# Mutational analysis of a minibinder against ClpS

The target is the ATP-dependent Clp protease adapter protein ClpS from Actinomycetota.

Target sequence: MRKVPMLEEQVETIPAASEFASQIWATVVWNDPINLMDYVQAVFQRHFGFSQARAHELMLQVHLTGRALVSKGPKERMEADVLAMHGYGLRSTLEPVTEVGE

Starting binder sequence: PPPLSPVERREARGRYRSLRRMIRADPGSRAFILSTVRRLYREYGAENPNLGFILRLFDADDDDDDQ

In silico complex, binder last:
Amino acid sequence: MRKVPMLEEQVETIPAASEFASQIWATVVWNDPINLMDYVQAVFQRHFGFSQARAHELMLQVHLTGRALVSKGPKERMEADVLAMHGYGLRSTLEPVTEVGE
Amino acid sequence: PPPLSPVERREARGRYRSLRRMIRADPGSRAFILSTVRRLYREYGAENPNLGFILRLFDADDDDDDQ
Repeated sequence: MRKVPMLEEQVETIPAASEFASQIWATVVWNDPINLMDYVQAVFQRHFGFSQARAHELMLQVHLTGRALVSKGPKERMEADVLAMHGYGLRSTLEPVTEVGE
Repeated sequence: PPPLSPVERREARGRYRSLRRMIRADPGSRAFILSTVRRLYREYGAENPNLGFILRLFDADDDDDDQ
């Protein structure tokens, strides 16, 4: 019942079947003056398993533009990633990804 | 592109100094860091005027580095 939609969820009857992953969500990490850049990079490597180069690239994006999308996928997985980022002390939010595009 | 305020300019210089510290600790990373900053400038420069300012600081540094 309240599984998905939460309350309602977006649809009323067969939420899982009707939602063929049509909505992708993203975990966003925001720049935070308290956290060191090396720490942010290390968190990305440890939690998401990125290579050193990829984690470094994402850390630079957070530092220089203010934010980066570090994970995309189903809402429940992205919620877990946001909570994990909070547990590491990083500022993080959940956002829906609009259609393919920019 | 809008000019940086004095506060924004000071912040951009701090970020530039952080990037220089990374390069000093690992000089082989310079090309990677610069290519990343240029890509970010292309993609987000309209909303992030600090990126162009930082690239200009790197350009001045490259002139010295040609020796």

Every structure and every effect on binding described here comes from computation, not from experiment.

1. The first variant changes T to H at position 36 and Y to R at position 44, both in the binder's second helix. T36 rests against target E57 and L60, and Y44 against target T65. If these mutations are made, the starting sequence is predicted to be by far the better binder, so it stays as the working design. The variant cannot be placed reliably on the target. Histidine may be too bulky and polar beside target L60, although the loss of the tyrosine ring could also matter.

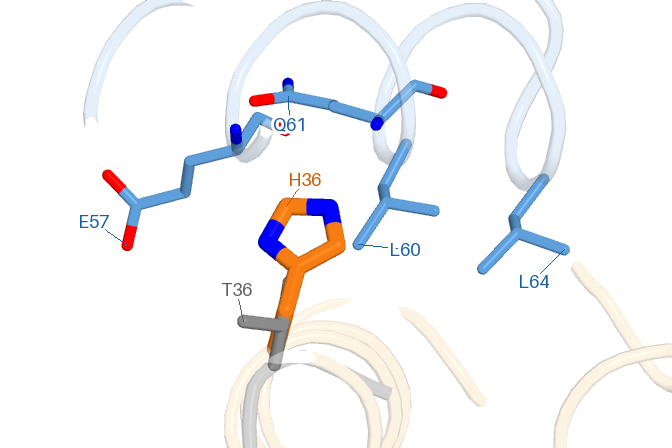
T36H overlaid on the earlier pose near target E57, L60 and Q61, with the old side chain gray, the new one orange and target residues blue. The close-ups each come from a single predicted structure, whose polar contacts are dashed; some don't hold up in repeat predictions, and the text doesn't count them.

2. F becomes Y at position 32 in the second helix, and L becomes E at position 51 in the third. F32 contacts target H56 and E57, while L51 contacts target L64. The computed verdict is a large loss, with no dependable binding geometry. A carboxylate is a poor partner for leucine, which makes E51 a plausible cause, but the added hydroxyl at position 32 cannot be excluded.

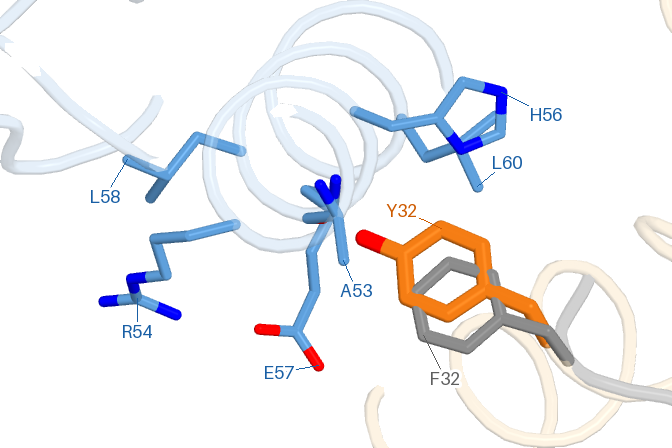
F32Y overlaid on the earlier pose, with target A53, H56, E57 and L60.

3. This variant carries I to V at position 33 and Y to H at position 44. I33 lies against target H56, and Y44 against target T65. Modelled in complex with the target, it seems about equal to the working design, which is retained. V33 only grazes target H56 and L60, and H44 only grazes target Q61 and T65. Both positions appear to tolerate a somewhat smaller residue of related shape.

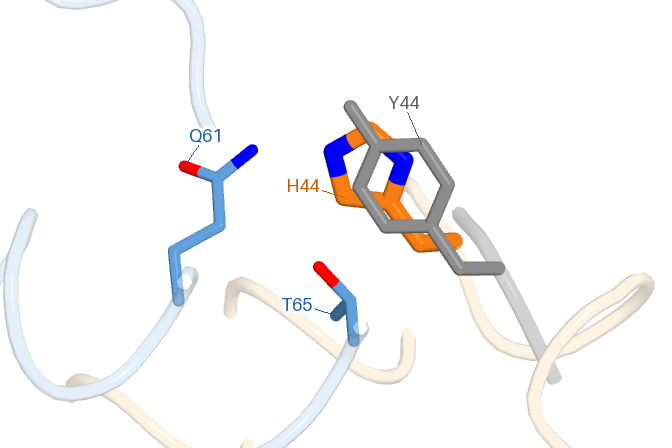
Y44H beside target Q61 and T65.

4. R is changed to W at position 15 in the first helix, and F to E at position 32. R15 leans on target H63 and L64, and F32 on target H56 and E57. Predicted affinity declines steeply, and the pose is uncertain. Glutamate would remove a ring from target H56 and bring a like charge near target E57, while tryptophan may crowd target H63.

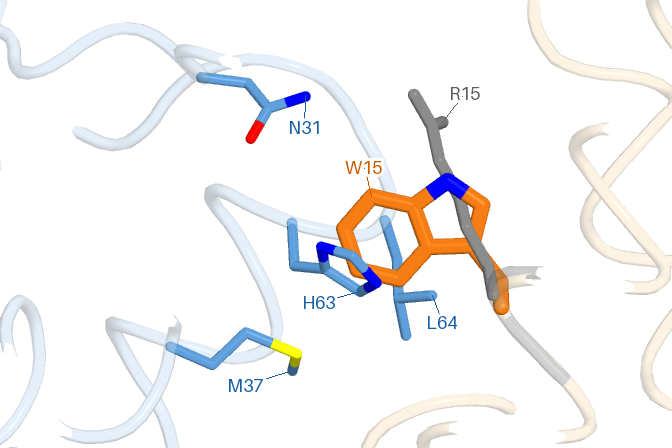
R15W overlaid on the earlier pose, with target N31, M37, H63 and L64.

5. The mutations are I to W at position 33, which touches target H56, and L to N at position 51, which touches target L64. With both in place, the working design is expected to bind much better than the variant. No credible complex emerges. As in variant 2, a polar residue replaces the binder's L51, possibly weakening the nonpolar cover of target L64, but the large indole at position 33 offers an equally reasonable explanation.

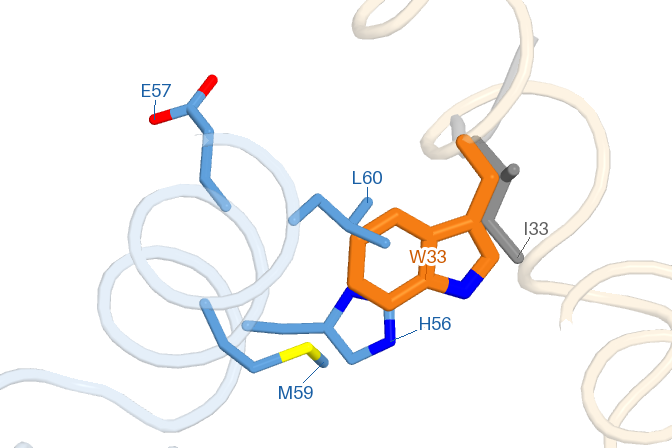
I33W overlaid on the earlier pose, with target H56, E57, M59 and L60.

6. M becomes T at position 22 in the first helix, and N becomes F at position 50 in the third. M22 sits against target M37, M59 and L60, and N50 donates or accepts a hydrogen bond at the backbone of target L64. The prediction is a heavy loss, without a trustworthy pose. Threonine is probably too short to reach across the nonpolar patch that methionine covers, and phenylalanine adds bulk where a small polar residue stood.

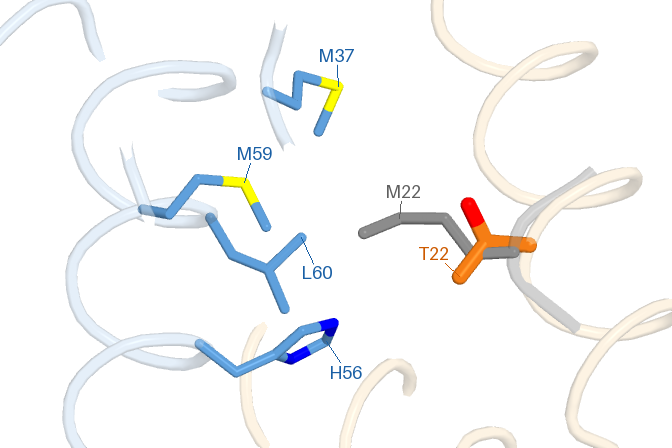
M22T overlaid on the earlier pose, with target M37, H56, M59 and L60.

7. R is replaced by K at position 15, next to target H63 and L64, and F by R at position 32, next to target H56 and E57. In the model this variant looks a far weaker binder, and its placement is unresolved. Arginine might have paired with target E57, yet both charges tried at position 32 now belong to losing variants. This suggests a preference for a nonpolar residue there, although the lysine's effect is unknown.

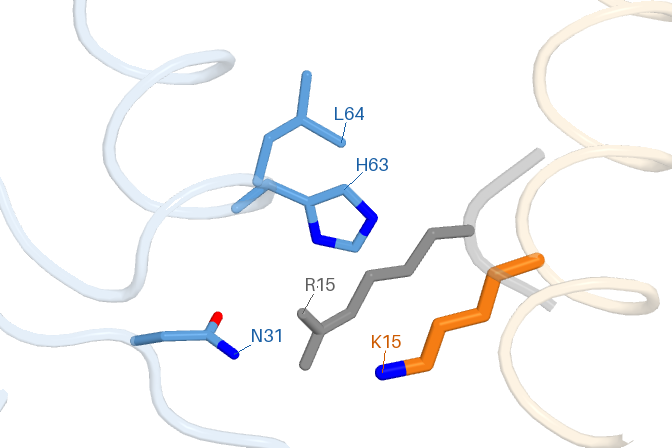
R15K overlaid on the earlier pose, with target N31, H63 and L64.

8. This variant has R to N at position 15 and T to V at position 36. R15 contacts target H63 and L64, and T36 contacts target E57 and L60. Predicted affinity improves greatly, and the variant becomes the working design. N15 forms a hydrogen bond to target H63 while staying against target L64. V36 keeps the partners of threonine but swaps its hydroxyl for a methyl group, which should suit target L60. The binder's F32 loses contact with target E57. Either mutation, or both, may account for the gain.

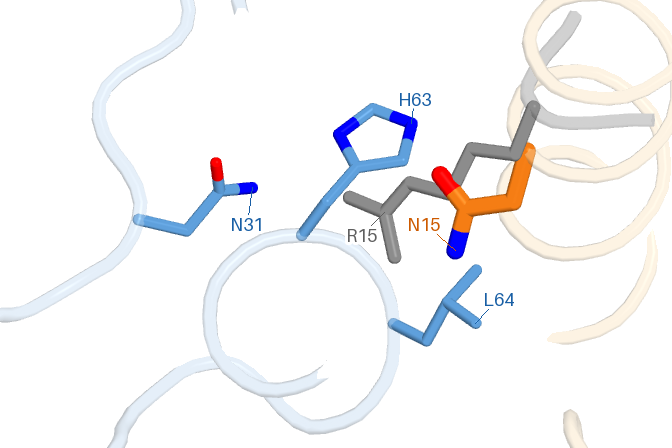
R15N beside target N31, H63 and L64.

9. In the second helix, V becomes A at position 37 and R becomes F at position 39. V37 only brushes target L64, whereas R39 forms a salt bridge with target E57. If both mutations go ahead, the working design is predicted to remain much the stronger binder. The variant has no well-defined pose. Phenylalanine cannot replace the charge pair, and alanine might also loosen the binder's own packing.

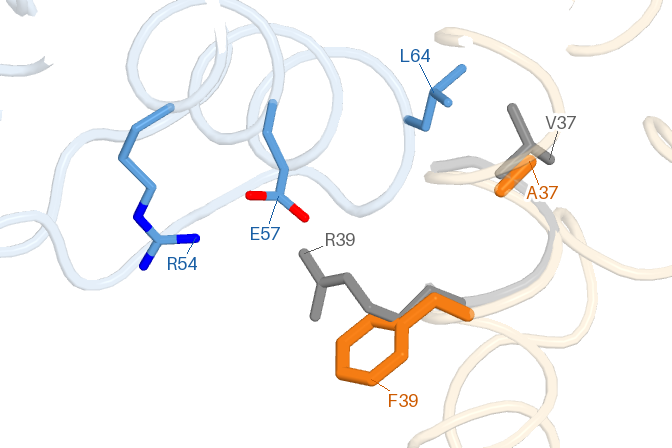
R39F and V37A overlaid on the earlier pose, with target R54, E57 and L64.

10. Two arginines are introduced, L to R at position 40 and Y to R at position 44. In the working design both original residues lie against target Q61, and Y44 also hydrogen-bonds to it. The calculation returns a large loss and no reliable complex. Two long cationic side chains one helical turn apart may repel each other, and they replace nonpolar surface with charges that are costly to bury.

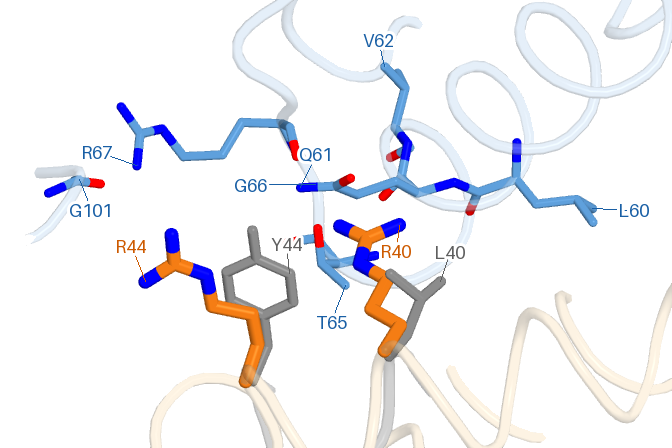
L40R and Y44R overlaid on the earlier pose, with target L60, Q61, T65 and R67.

11. M is changed to K at position 22, and N to A at position 48 in a loop. M22 now spans target M37, H56 and L60, and N48 touches target T65. The modelled variant appears to bind far more weakly. K22 gains a salt bridge with target D38 and still meets target H56, but leaves target M37 and L60. A48 makes no lasting contact, and the binder's S18 and Y44 lose their packing against target H63 and Q61, respectively. The new charge pair apparently fails to repay these losses.

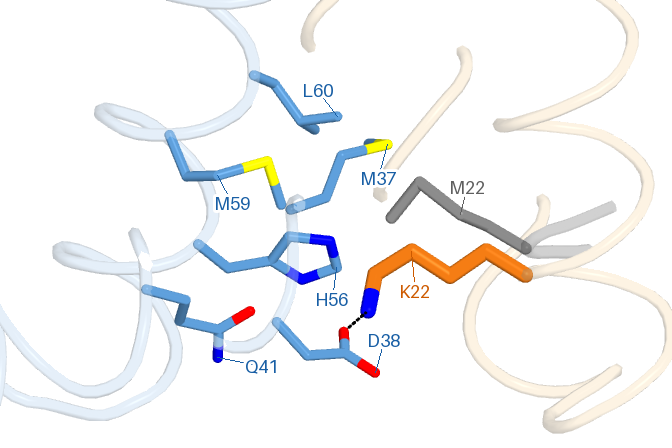
M22K among target M37, D38, H56, M59 and L60.

12. The first helix receives N to R at position 15 and L to T at position 19. N15 hydrogen-bonds to target H63, and both residues contact target L64. Expected affinity falls sharply, and the pose becomes doubtful. Restoring arginine removes the asparagine that made the hydrogen bond, while threonine offers target L64 less nonpolar surface. The two effects cannot be separated.

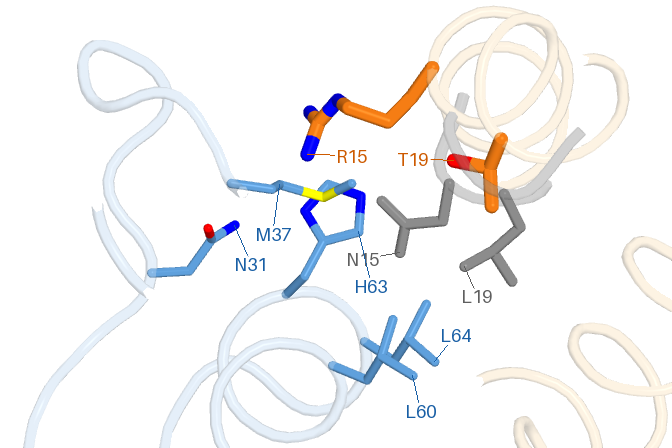
N15R and L19T overlaid on the earlier pose, with target L60, H63 and L64.

13. V becomes H at position 36, facing target E57 and L60, and Y becomes R at position 44, facing target Q61. If these changes are adopted, the variant is predicted to fall far short of the working design. Again no convincing pose is found. The same substitutions fare badly in variant 1, so the binder's N15 does not rescue them. R44 has appeared only in losing variants, but never alone.

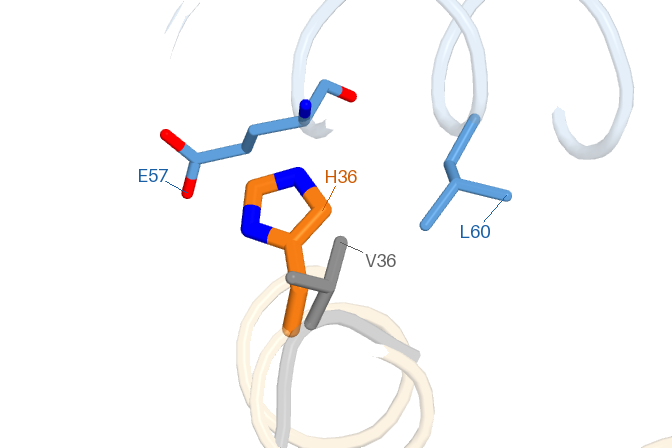
V36H overlaid on the earlier pose, with target E57 and L60.

14. This variant combines F to T at position 32 with N to W at position 50. F32 rests on target A53 and H56, and N50 hydrogen-bonds to the backbone of target L64. The computed result is a large loss. W50 preserves that hydrogen bond, but T32 has no persistent target contact. The binder's M22 also withdraws from target H56, and its Y44 stops packing against target Q61. Losing the phenyl ring probably leaves target H56 poorly covered, though the bulk of tryptophan may contribute.

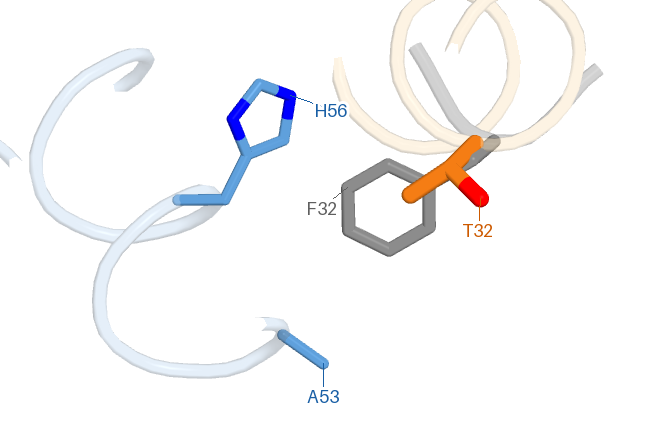
F32T beside target A53 and H56.

15. Lysine enters at two sites, M to K at position 22 and R to K at position 39. M22 covers target M37, H56 and L60, and R39 pairs with target E57. In the predicted complex, the variant seems a much weaker binder. K39 keeps the salt bridge but lies near the like-charged target R54. K22 pairs with target D38 and touches target H56 and M59, again abandoning target M37 and L60. The parallel with variant 11 points to K22 as the likelier cause.

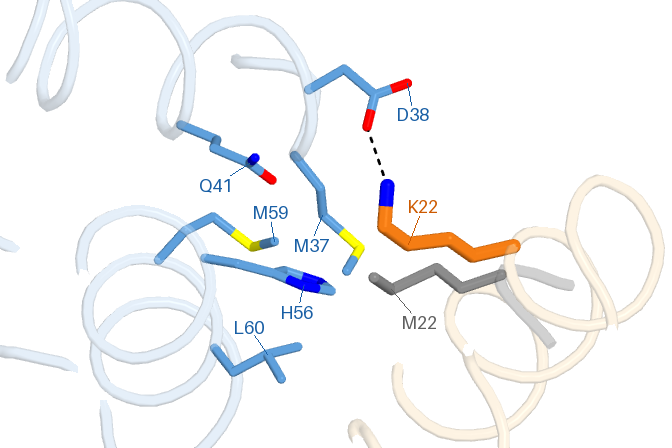
M22K with target M37, D38, Q41, H56, M59 and L60.

16. I is changed to L at position 33, against target H56, and R to V at position 39, the partner of target E57. Computed affinity drops far below that of the working design, and no pose can be assigned with confidence. Leucine is chemically close to isoleucine, although differently branched. The more suggestive change is removal of the positive charge at position 39, which variant 9 shares.

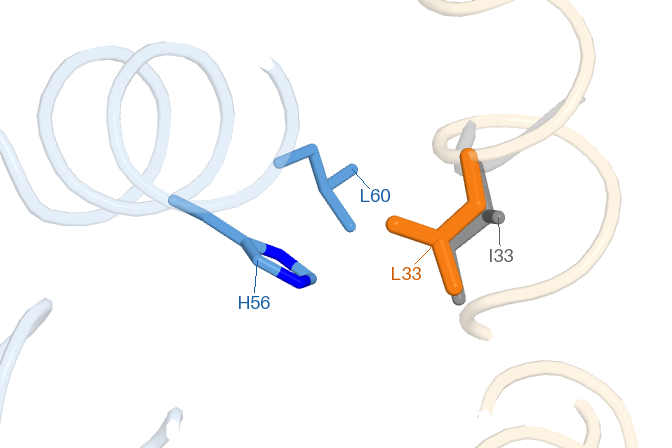
I33L overlaid on the earlier pose, with target H56 and L60.

17. L becomes V at position 19, and F becomes W at position 32. L19 contacts target L64, and F32 contacts target A53 and H56. With these mutations, the working design is expected to stay well ahead as a binder. V19 still reaches target L64, while W32 only skims target A53, H56 and E57. The larger ring seems to fit less closely than phenylalanine, and the shorter valine may also cost some packing.

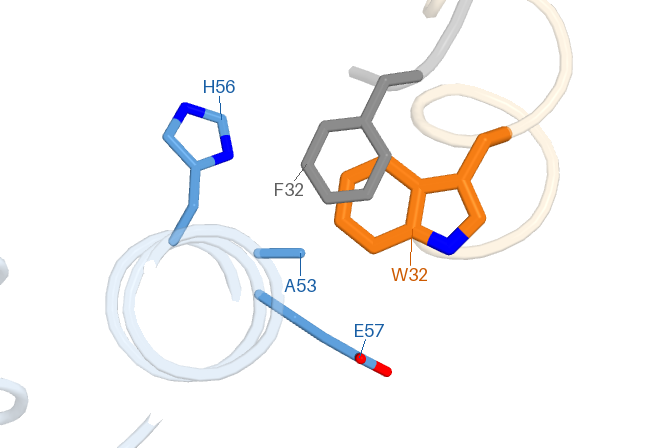
F32W beside target A53, H56 and E57.

18. The second helix carries V to M at position 36 and L to A at position 40. V36 sits against target E57 and L60, and L40 against target Q61. The predicted verdict is a severe loss, with the binder's position left uncertain. Methionine, like histidine, may overfill a site suited to a compact side chain, while alanine may leave a gap one turn away.

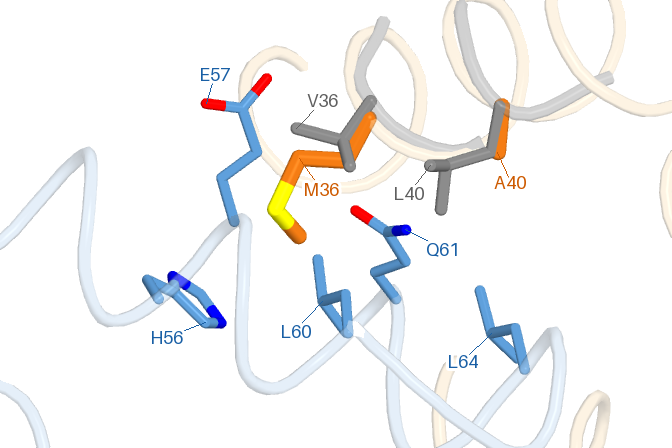
V36M and L40A overlaid on the earlier pose, with target E57, L60, Q61 and L64.

19. R is changed to K at position 39, and N to G at position 50. R39 forms the salt bridge with target E57, and N50 the hydrogen bond to the backbone of target L64. Modelled with the target, this variant seems a stronger binder, and it becomes the working design. K39 retains the bridge despite the nearby target R54, which supports the suspicion of K22 in variant 15. G50 has no stable target contact. The binder's L40 gains contact with target L64, while its S18 loses target H63. Glycine may let the helices settle closer, but the contacts do not clearly explain the improvement.

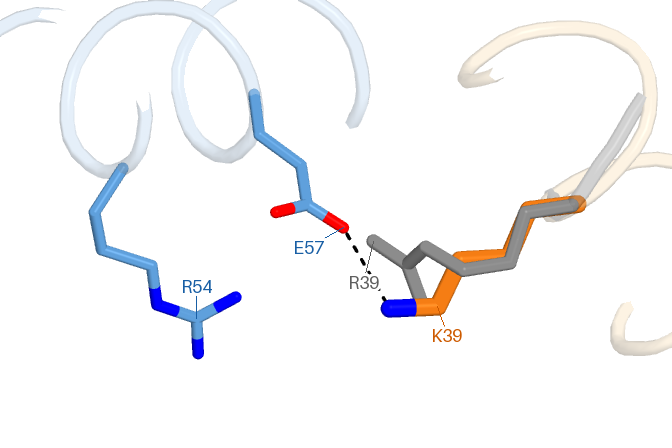
R39K beside target R54 and E57.

The best design overall is variant 19, which carries N15, V36, K39 and G50. It has a confidently modelled interface and is predicted to bind far better than the starting sequence.

Final binder sequence: PPPLSPVERREARGNYRSLRRMIRADPGSRAFILSVVRKLYREYGAENPGLGFILRLFDADDDDDDQ

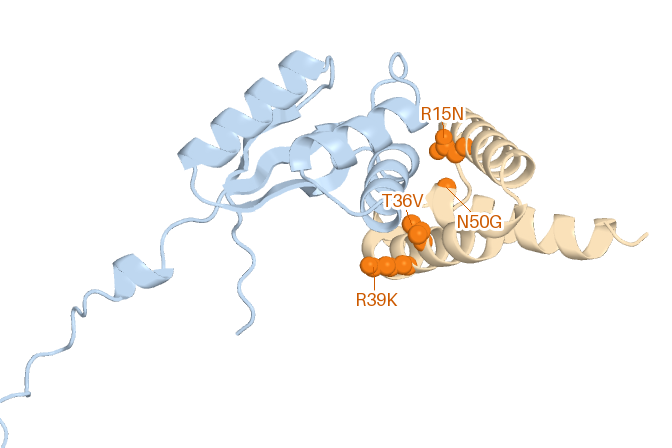
The final complex, with the target pale blue, the binder pale orange and side chains that differ from the start shown as orange spheres.

Because mutations were made in pairs, preferences at single positions remain inferences. The predictions favor nonpolar cover of the target's helical surface: binder M22 over target M37, H56 and L60, compact V36 against target L60, and leucines at binder positions 19, 40 and 51 around target L64. Binder F32 and I33 cover target H56, and binder Y44 and N48 meet target T65. The favored polar partners are asparagine at position 15 for target H63 and a positive residue at position 39 for target E57. Valine at 33 and histidine at 44 seem tolerated, and the hydrogen bond from position 50 appears dispensable.

The predictions argue against charged or polar replacements at binder positions 22 and 51, exchanging F32, enlarging V36, and removing the charge at 39. Arginine at 40 or 44 and large aromatic residues at 50 also occur only in variants predicted to be weaker. A new salt bridge, such as that to target D38, does not appear worth the sacrifice of nonpolar packing.